Substitutions in a nanobody against an archaeal phosphatase

The target is an archaeal glyceraldehyde 3-phosphate phosphatase: MFNMNGLDGVKGVLFDCYKTLIDIKTDESSTKTYEPISRWLMYHGVKIAPDELMREYKWRCKEELDRRWERHSELKVEEIFSQICHQHASWPINDLTIGIEAARIFRSASLRRLQAFPQSLRMLQALNGYPLGIVSNGQRVFSELELKHLGLHDYFKFVIFSSDFGYKKPDGRIFLAGAQYLGLRPEEILYIGDSYENDINPSRGLGMKAMHINDAWKCFSSG

The starting nanobody, numbered sequentially along its chain, is: EVQLVESGGGLVQAGGSLGLSCSASGLTVSINYMGWYRQAPGKQREFVARITDKGNTYYADTVKGRFTISRDNAKNTVYLQMNSLKPEDTAVYYCSSFDRDDNLYWGQGTLVTVSS

All structures and binding effects described here are computed, not measured.

The first candidate is I31L/D99Y. In the starting nanobody, our initial baseline, I31 in CDR1 and D99 in CDR3 each just graze target R55. Predicted affinity decreases sharply. No reliable binding pose emerges, and the effects of the two substitutions cannot be separated.

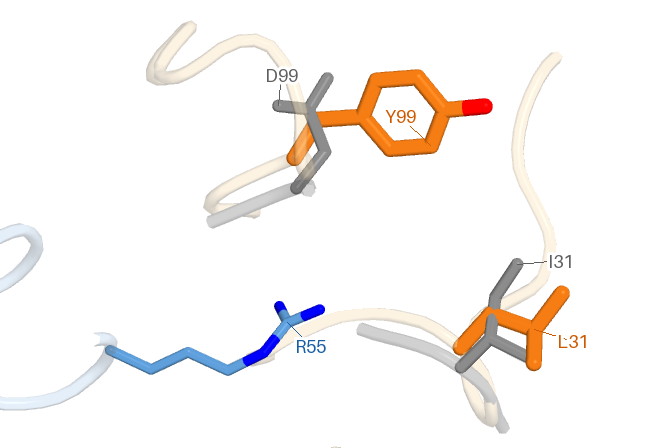
I31L/D99Y near target R55, with old side chains in gray, new ones in orange and target residues in blue. In every panel, a dashed line is a polar contact in that particular model; some don't hold up in repeat predictions, and the text doesn't count them.

D99E changes only that CDR3 aspartate at the edge of target R55. This candidate is expected to be a much weaker binder. Its placement is uncertain, and the faint original contact does not explain why one extra methylene, with the same charge, costs so much.

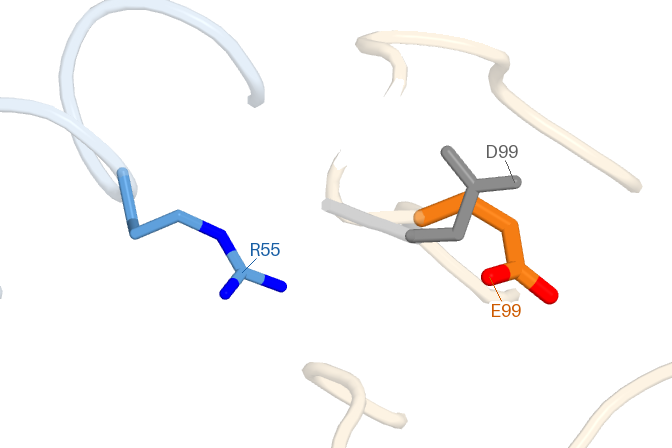
D99E beside target R55.

Y33R replaces a CDR1 tyrosine that rests against target R55 and W59. Predicted binding is greatly reduced, with no dependable pose. Arginine probably suits this spot poorly because it gives up a ring beside W59 and brings positive charge close to R55.

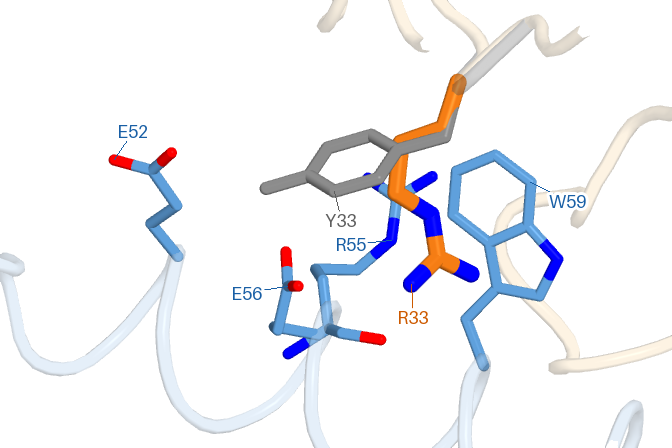
Y33R laid onto the earlier design's pose, with target E52, R55, E56 and W59.

In CDR3, F98W enlarges a residue that lies against target K58, W59 and K62 and hydrogen bonds to R55 through its backbone. The modelled interaction gets far weaker, and the complex is poorly defined. Tryptophan is still aromatic, so the likely problem is fitting a larger ring among those side chains.

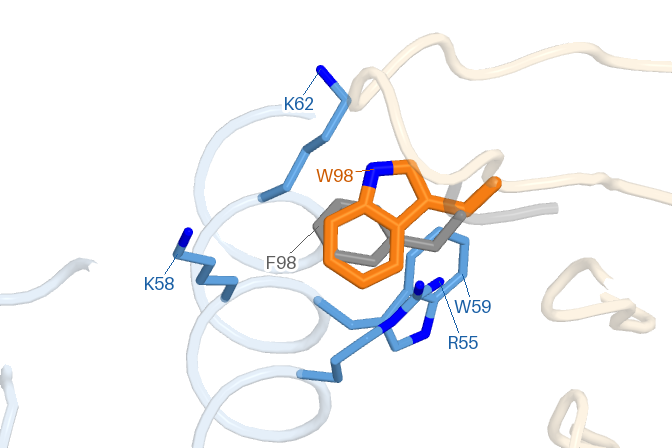
F98W among target R55, K58, W59 and K62.

G35E adds a side chain in CDR1, where glycine makes only marginal contact with target W59. It is expected to reduce affinity severely. There is no trustworthy pose to inspect, but burying a carboxylate against the indole would plausibly be costly.

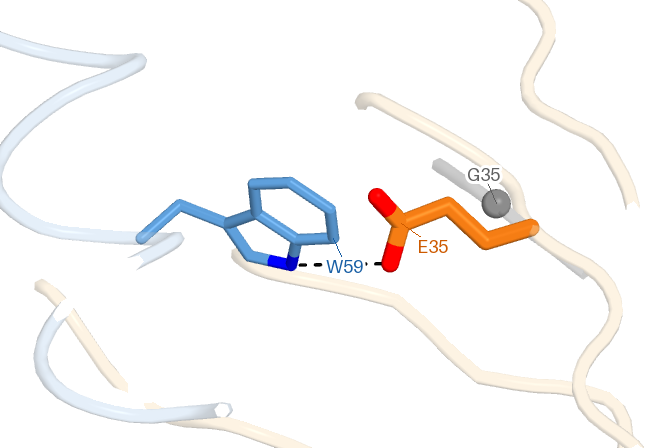
G35E next to target W59.

The CDR3 leucine changed by L104W nestles against target W59, K62 and E63. Predicted affinity decreases steeply, leaving no clear binding mode. A rigid double ring may be too bulky for the space leucine fills.

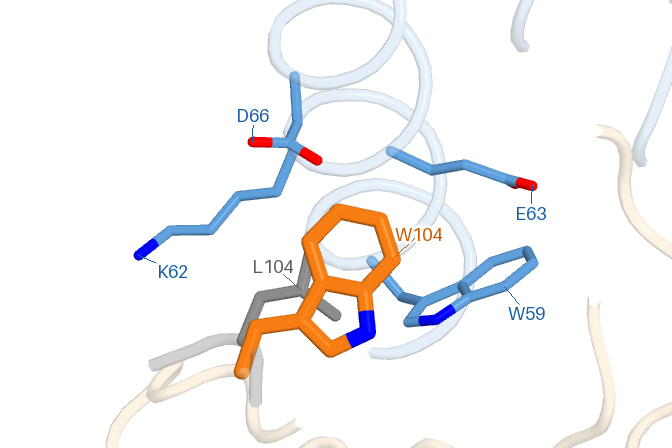
L104W with target W59, K62, E63 and D66.

T52Y/R100E alters two peripheral residues: T52 in CDR2 brushes target E52, and R100 in CDR3 brushes target R55. The pair is expected to make a far weaker binder, and the nanobody finds no convincing position. Either the added bulk or the charge reversal could be responsible.

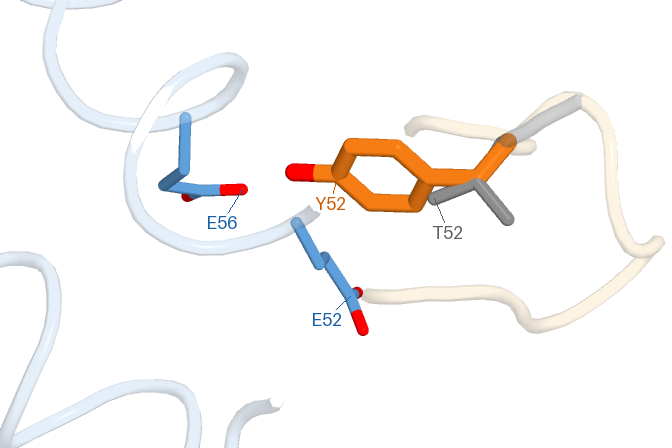
T52Y laid onto the earlier design's pose, near target E52 and E56.

R50S/D99Y combines a CDR2 substitution with the tyrosine at 99, on the fringe of target R55. Binder R50 forms a salt bridge with target E56 and leans on W59, though it also sits near the positive R60. Predicted binding is strongly reduced, without a credible pose. Serine cannot make that salt bridge, but D99Y appeared in another poor candidate, so the cause is ambiguous.

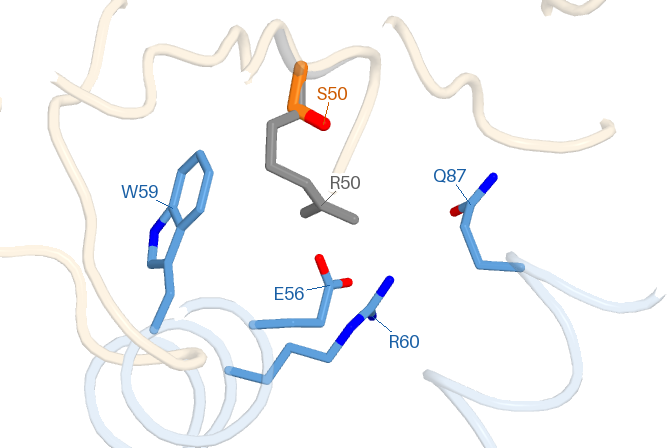
R50S laid onto the earlier design's pose, with target E56, W59, R60 and Q87.

G35V/R100L changes the glycine skirting target W59 and the arginine skirting target R55. Predicted affinity increases, and this becomes the baseline. Binder V35 now sits against W59, as does framework F47, and Y33 gains contact with target E56. A few contacts go, including binder L104's with W59, while L100 remains peripheral. A small hydrophobe probably fills space by the indole without glutamate's charge penalty, although removing a positive charge near R55 could also contribute.

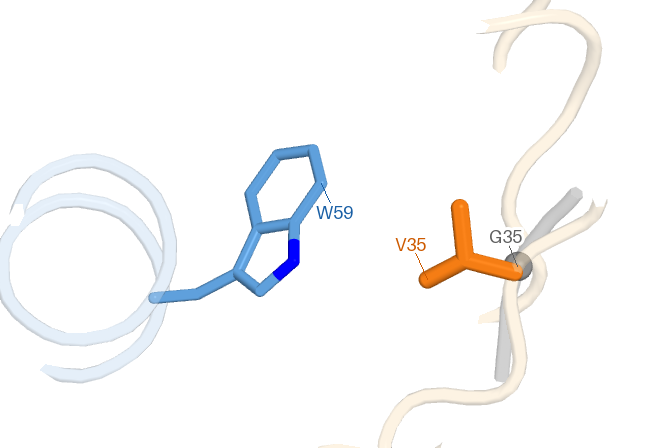
G35V alongside target W59.

D99W is tried on this baseline, in which binder D99 hydrogen bonds to target R55 through its backbone. The modelled interaction gets weaker. Tryptophan only skims R55, and framework R45 loses its salt bridge to target E63 and its contact with R67. The bulky residue may shift the nanobody, at a cost that new hydrogen bonds elsewhere do not repay.

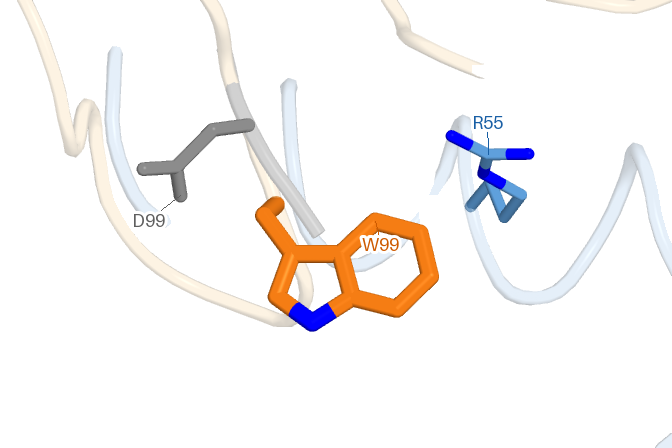
D99W near target R55.

F98D/D102E makes two substitutions in CDR3. F98 contacts target R55, K58, W59 and K62, while D102 forms a salt bridge with target K58. Together they are expected to reduce affinity drastically, and the pose is unresolved. Losing the phenyl ring is the likelier cause, despite the positive charges available to aspartate, but D102E is not tested alone.

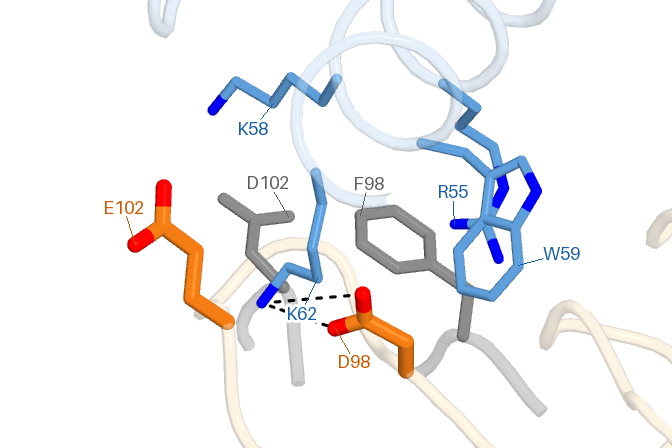
F98D/D102E with target R55, K58, W59 and K62.

In R50K/D99Q, the arginine being replaced pairs with target E56, touches W59 and hydrogen bonds to Q87, and the aspartate has its backbone bond to target R55. Predicted binding is essentially unchanged, so the baseline stays. Binder K50 reproduces the arginine's contacts, suggesting that either long, positive side chain serves. Q99 has only a faint contact with R55, so neither the aspartate nor its backbone bond appears indispensable here.

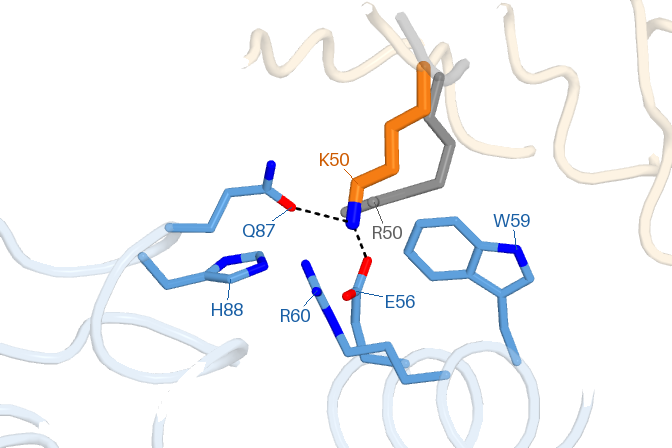
R50K with target E56, W59, R60, Q87 and H88.

K54Y replaces the CDR2 lysine that forms a salt bridge with target D51. The candidate is expected to be a much weaker binder. Tyrosine still hydrogen bonds to D51 and little else changes, which suggests that a neutral donor cannot stand in for the charge pair.

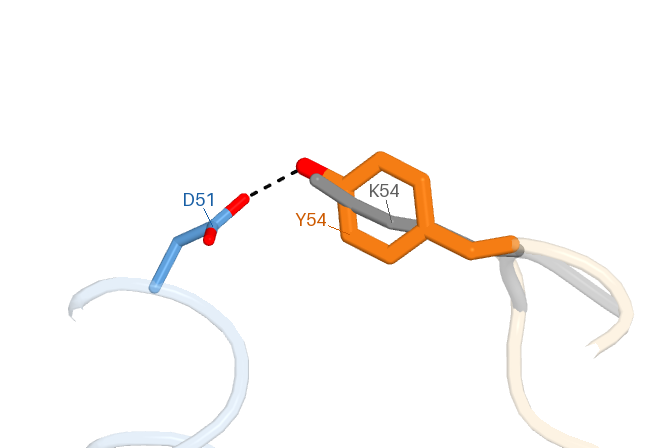
K54Y beside target D51.

I31T/N56S/Y58K spans CDR1 and CDR2. Binder I31 and N56 lightly touch target R55 and E52, respectively, while binder Y58 hydrogen bonds to E52 and lies against Q87 and H88. Predicted binding is improved, and all three carry into the new baseline. Binder K58 keeps the contacts with Q87 and H88 and donates a hydrogen bond to the Q87 backbone, while T31 and S56 stay marginal. Framework Y37 gains a hydrogen bond to target W59, and binder R50 is no longer near R60 or bonded to Q87. The flexible lysine may suit this polar patch, but no substitution is isolated.

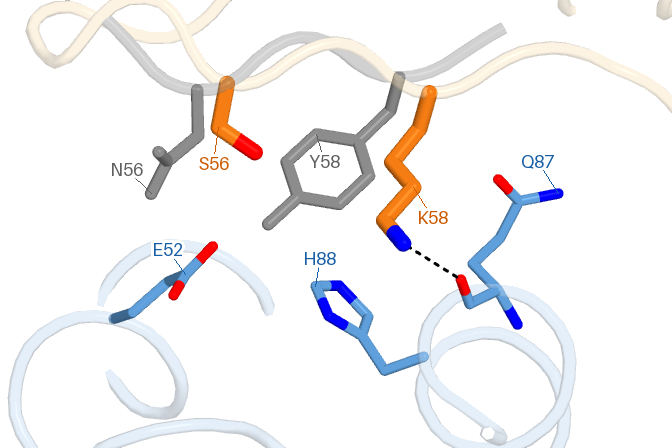
N56S/Y58K with target E52, Q87 and H88.

T52N changes a CDR2 threonine that now makes only glancing contact with target E56. It is expected to enhance affinity and joins the baseline. Binder N52 hydrogen bonds to target E52, probably because its amide reaches a carboxylate that threonine could not, without the bulk of tyrosine.

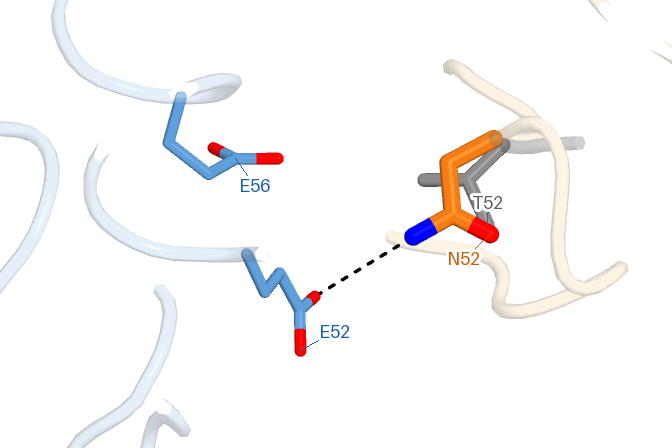
T52N with target E52 and E56.

F98S removes the CDR3 ring lying against target K58, W59 and K62. Predicted affinity decreases dramatically, and no well-defined complex results. Serine presumably leaves a gap, and since tryptophan also fares badly, phenylalanine looks well matched in size.

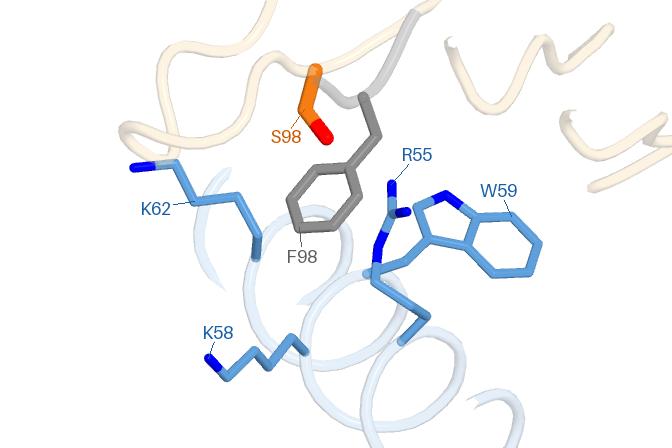
F98S laid onto the earlier design's pose, with target R55, K58, W59 and K62.

Y33R/F98S/L104K replaces three residues at once. Binder Y33 contacts target R55, E56 and W59, with a hydrogen bond to E56. F98 contacts target K58, W59 and K62, and L104 contacts K62, E63 and D66. The modelled interaction gets much weaker, with no reliable pose. Y33R and F98S each carry a large penalty alone, so this says little about L104K.

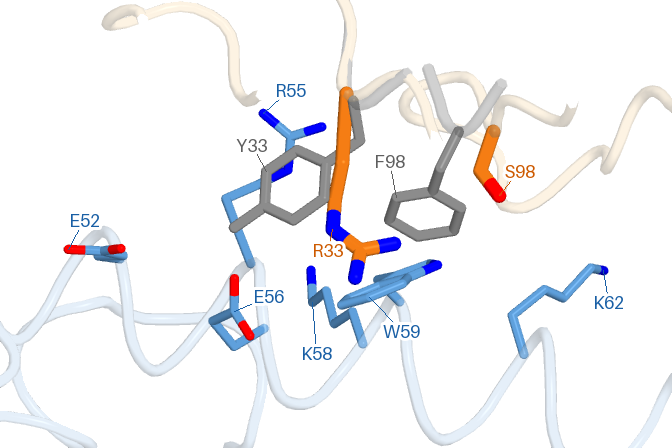
Y33R/F98S laid onto the earlier design's pose, with target E52, R55, E56, K58, W59 and K62.

Y33K/S56T/D102S changes that same tyrosine over target R55, E56 and W59, the CDR2 serine grazing target E52, and the CDR3 aspartate paired with target K58. Predicted binding is greatly reduced. The nanobody adopts a different pose, with K33 paired to target D95, S102 against H86 and hydrogen bonded to Q87, and T56 making no consistent contact. Losing both the ring and the salt bridge plausibly undermines the original pose, so these new contacts are poor guides for design.

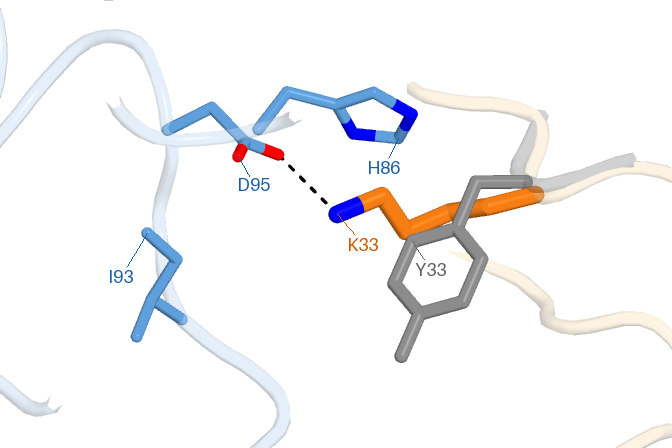
Y33K with the old binder laid onto the new pose, showing target H86, I93 and D95.

The best design overall carries I31T/G35V/T52N/N56S/Y58K/R100L. It is expected to be a much stronger binder than the start, though its modelled interface is only moderately certain.

Its sequence is: EVQLVESGGGLVQAGGSLGLSCSASGLTVSTNYMVWYRQAPGKQREFVARINDKGSTKYADTVKGRFTISRDNAKNTVYLQMNSLKPEDTAVYYCSSFDLDDNLYWGQGTLVTVSS

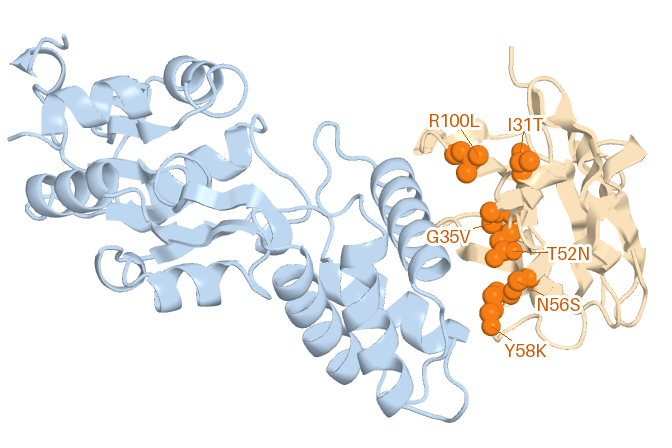
The final complex, with the target in pale blue, the binder in pale orange and side chains that differ from the start as orange spheres.

For this target, the predictions favor a close fit around W59, on a helix otherwise rich in charged residues. The binder supplies it with tyrosine at 33 and phenylalanine at 98, supported by a small hydrophobe at 35 and framework Y37 and F47. Nearby, leucine at 104 lies against target K62, E63 and D66.

Around that center, they favor complementary charges: lysine at binder position 54 for target D51, arginine or probably lysine at 50 for E56, and a small hydrogen bond donor, asparagine, at 52 for E52. Binder K58, Y59 and D61 engage the target's H86 to H88 patch. The model also pairs binder D102 with target K58 and framework R45 with E63 and D66, though neither pairing is tested in isolation.

The predictions argue against a positive residue replacing binder Y33, a larger or a small polar residue at 98, an acid at 35, tryptophan at 104 and trading the charge at 54 for tyrosine. Position 99 also calls for caution despite its sparse contacts: glutamine is tolerated alongside R50K, but glutamate and tryptophan each reduce predicted affinity.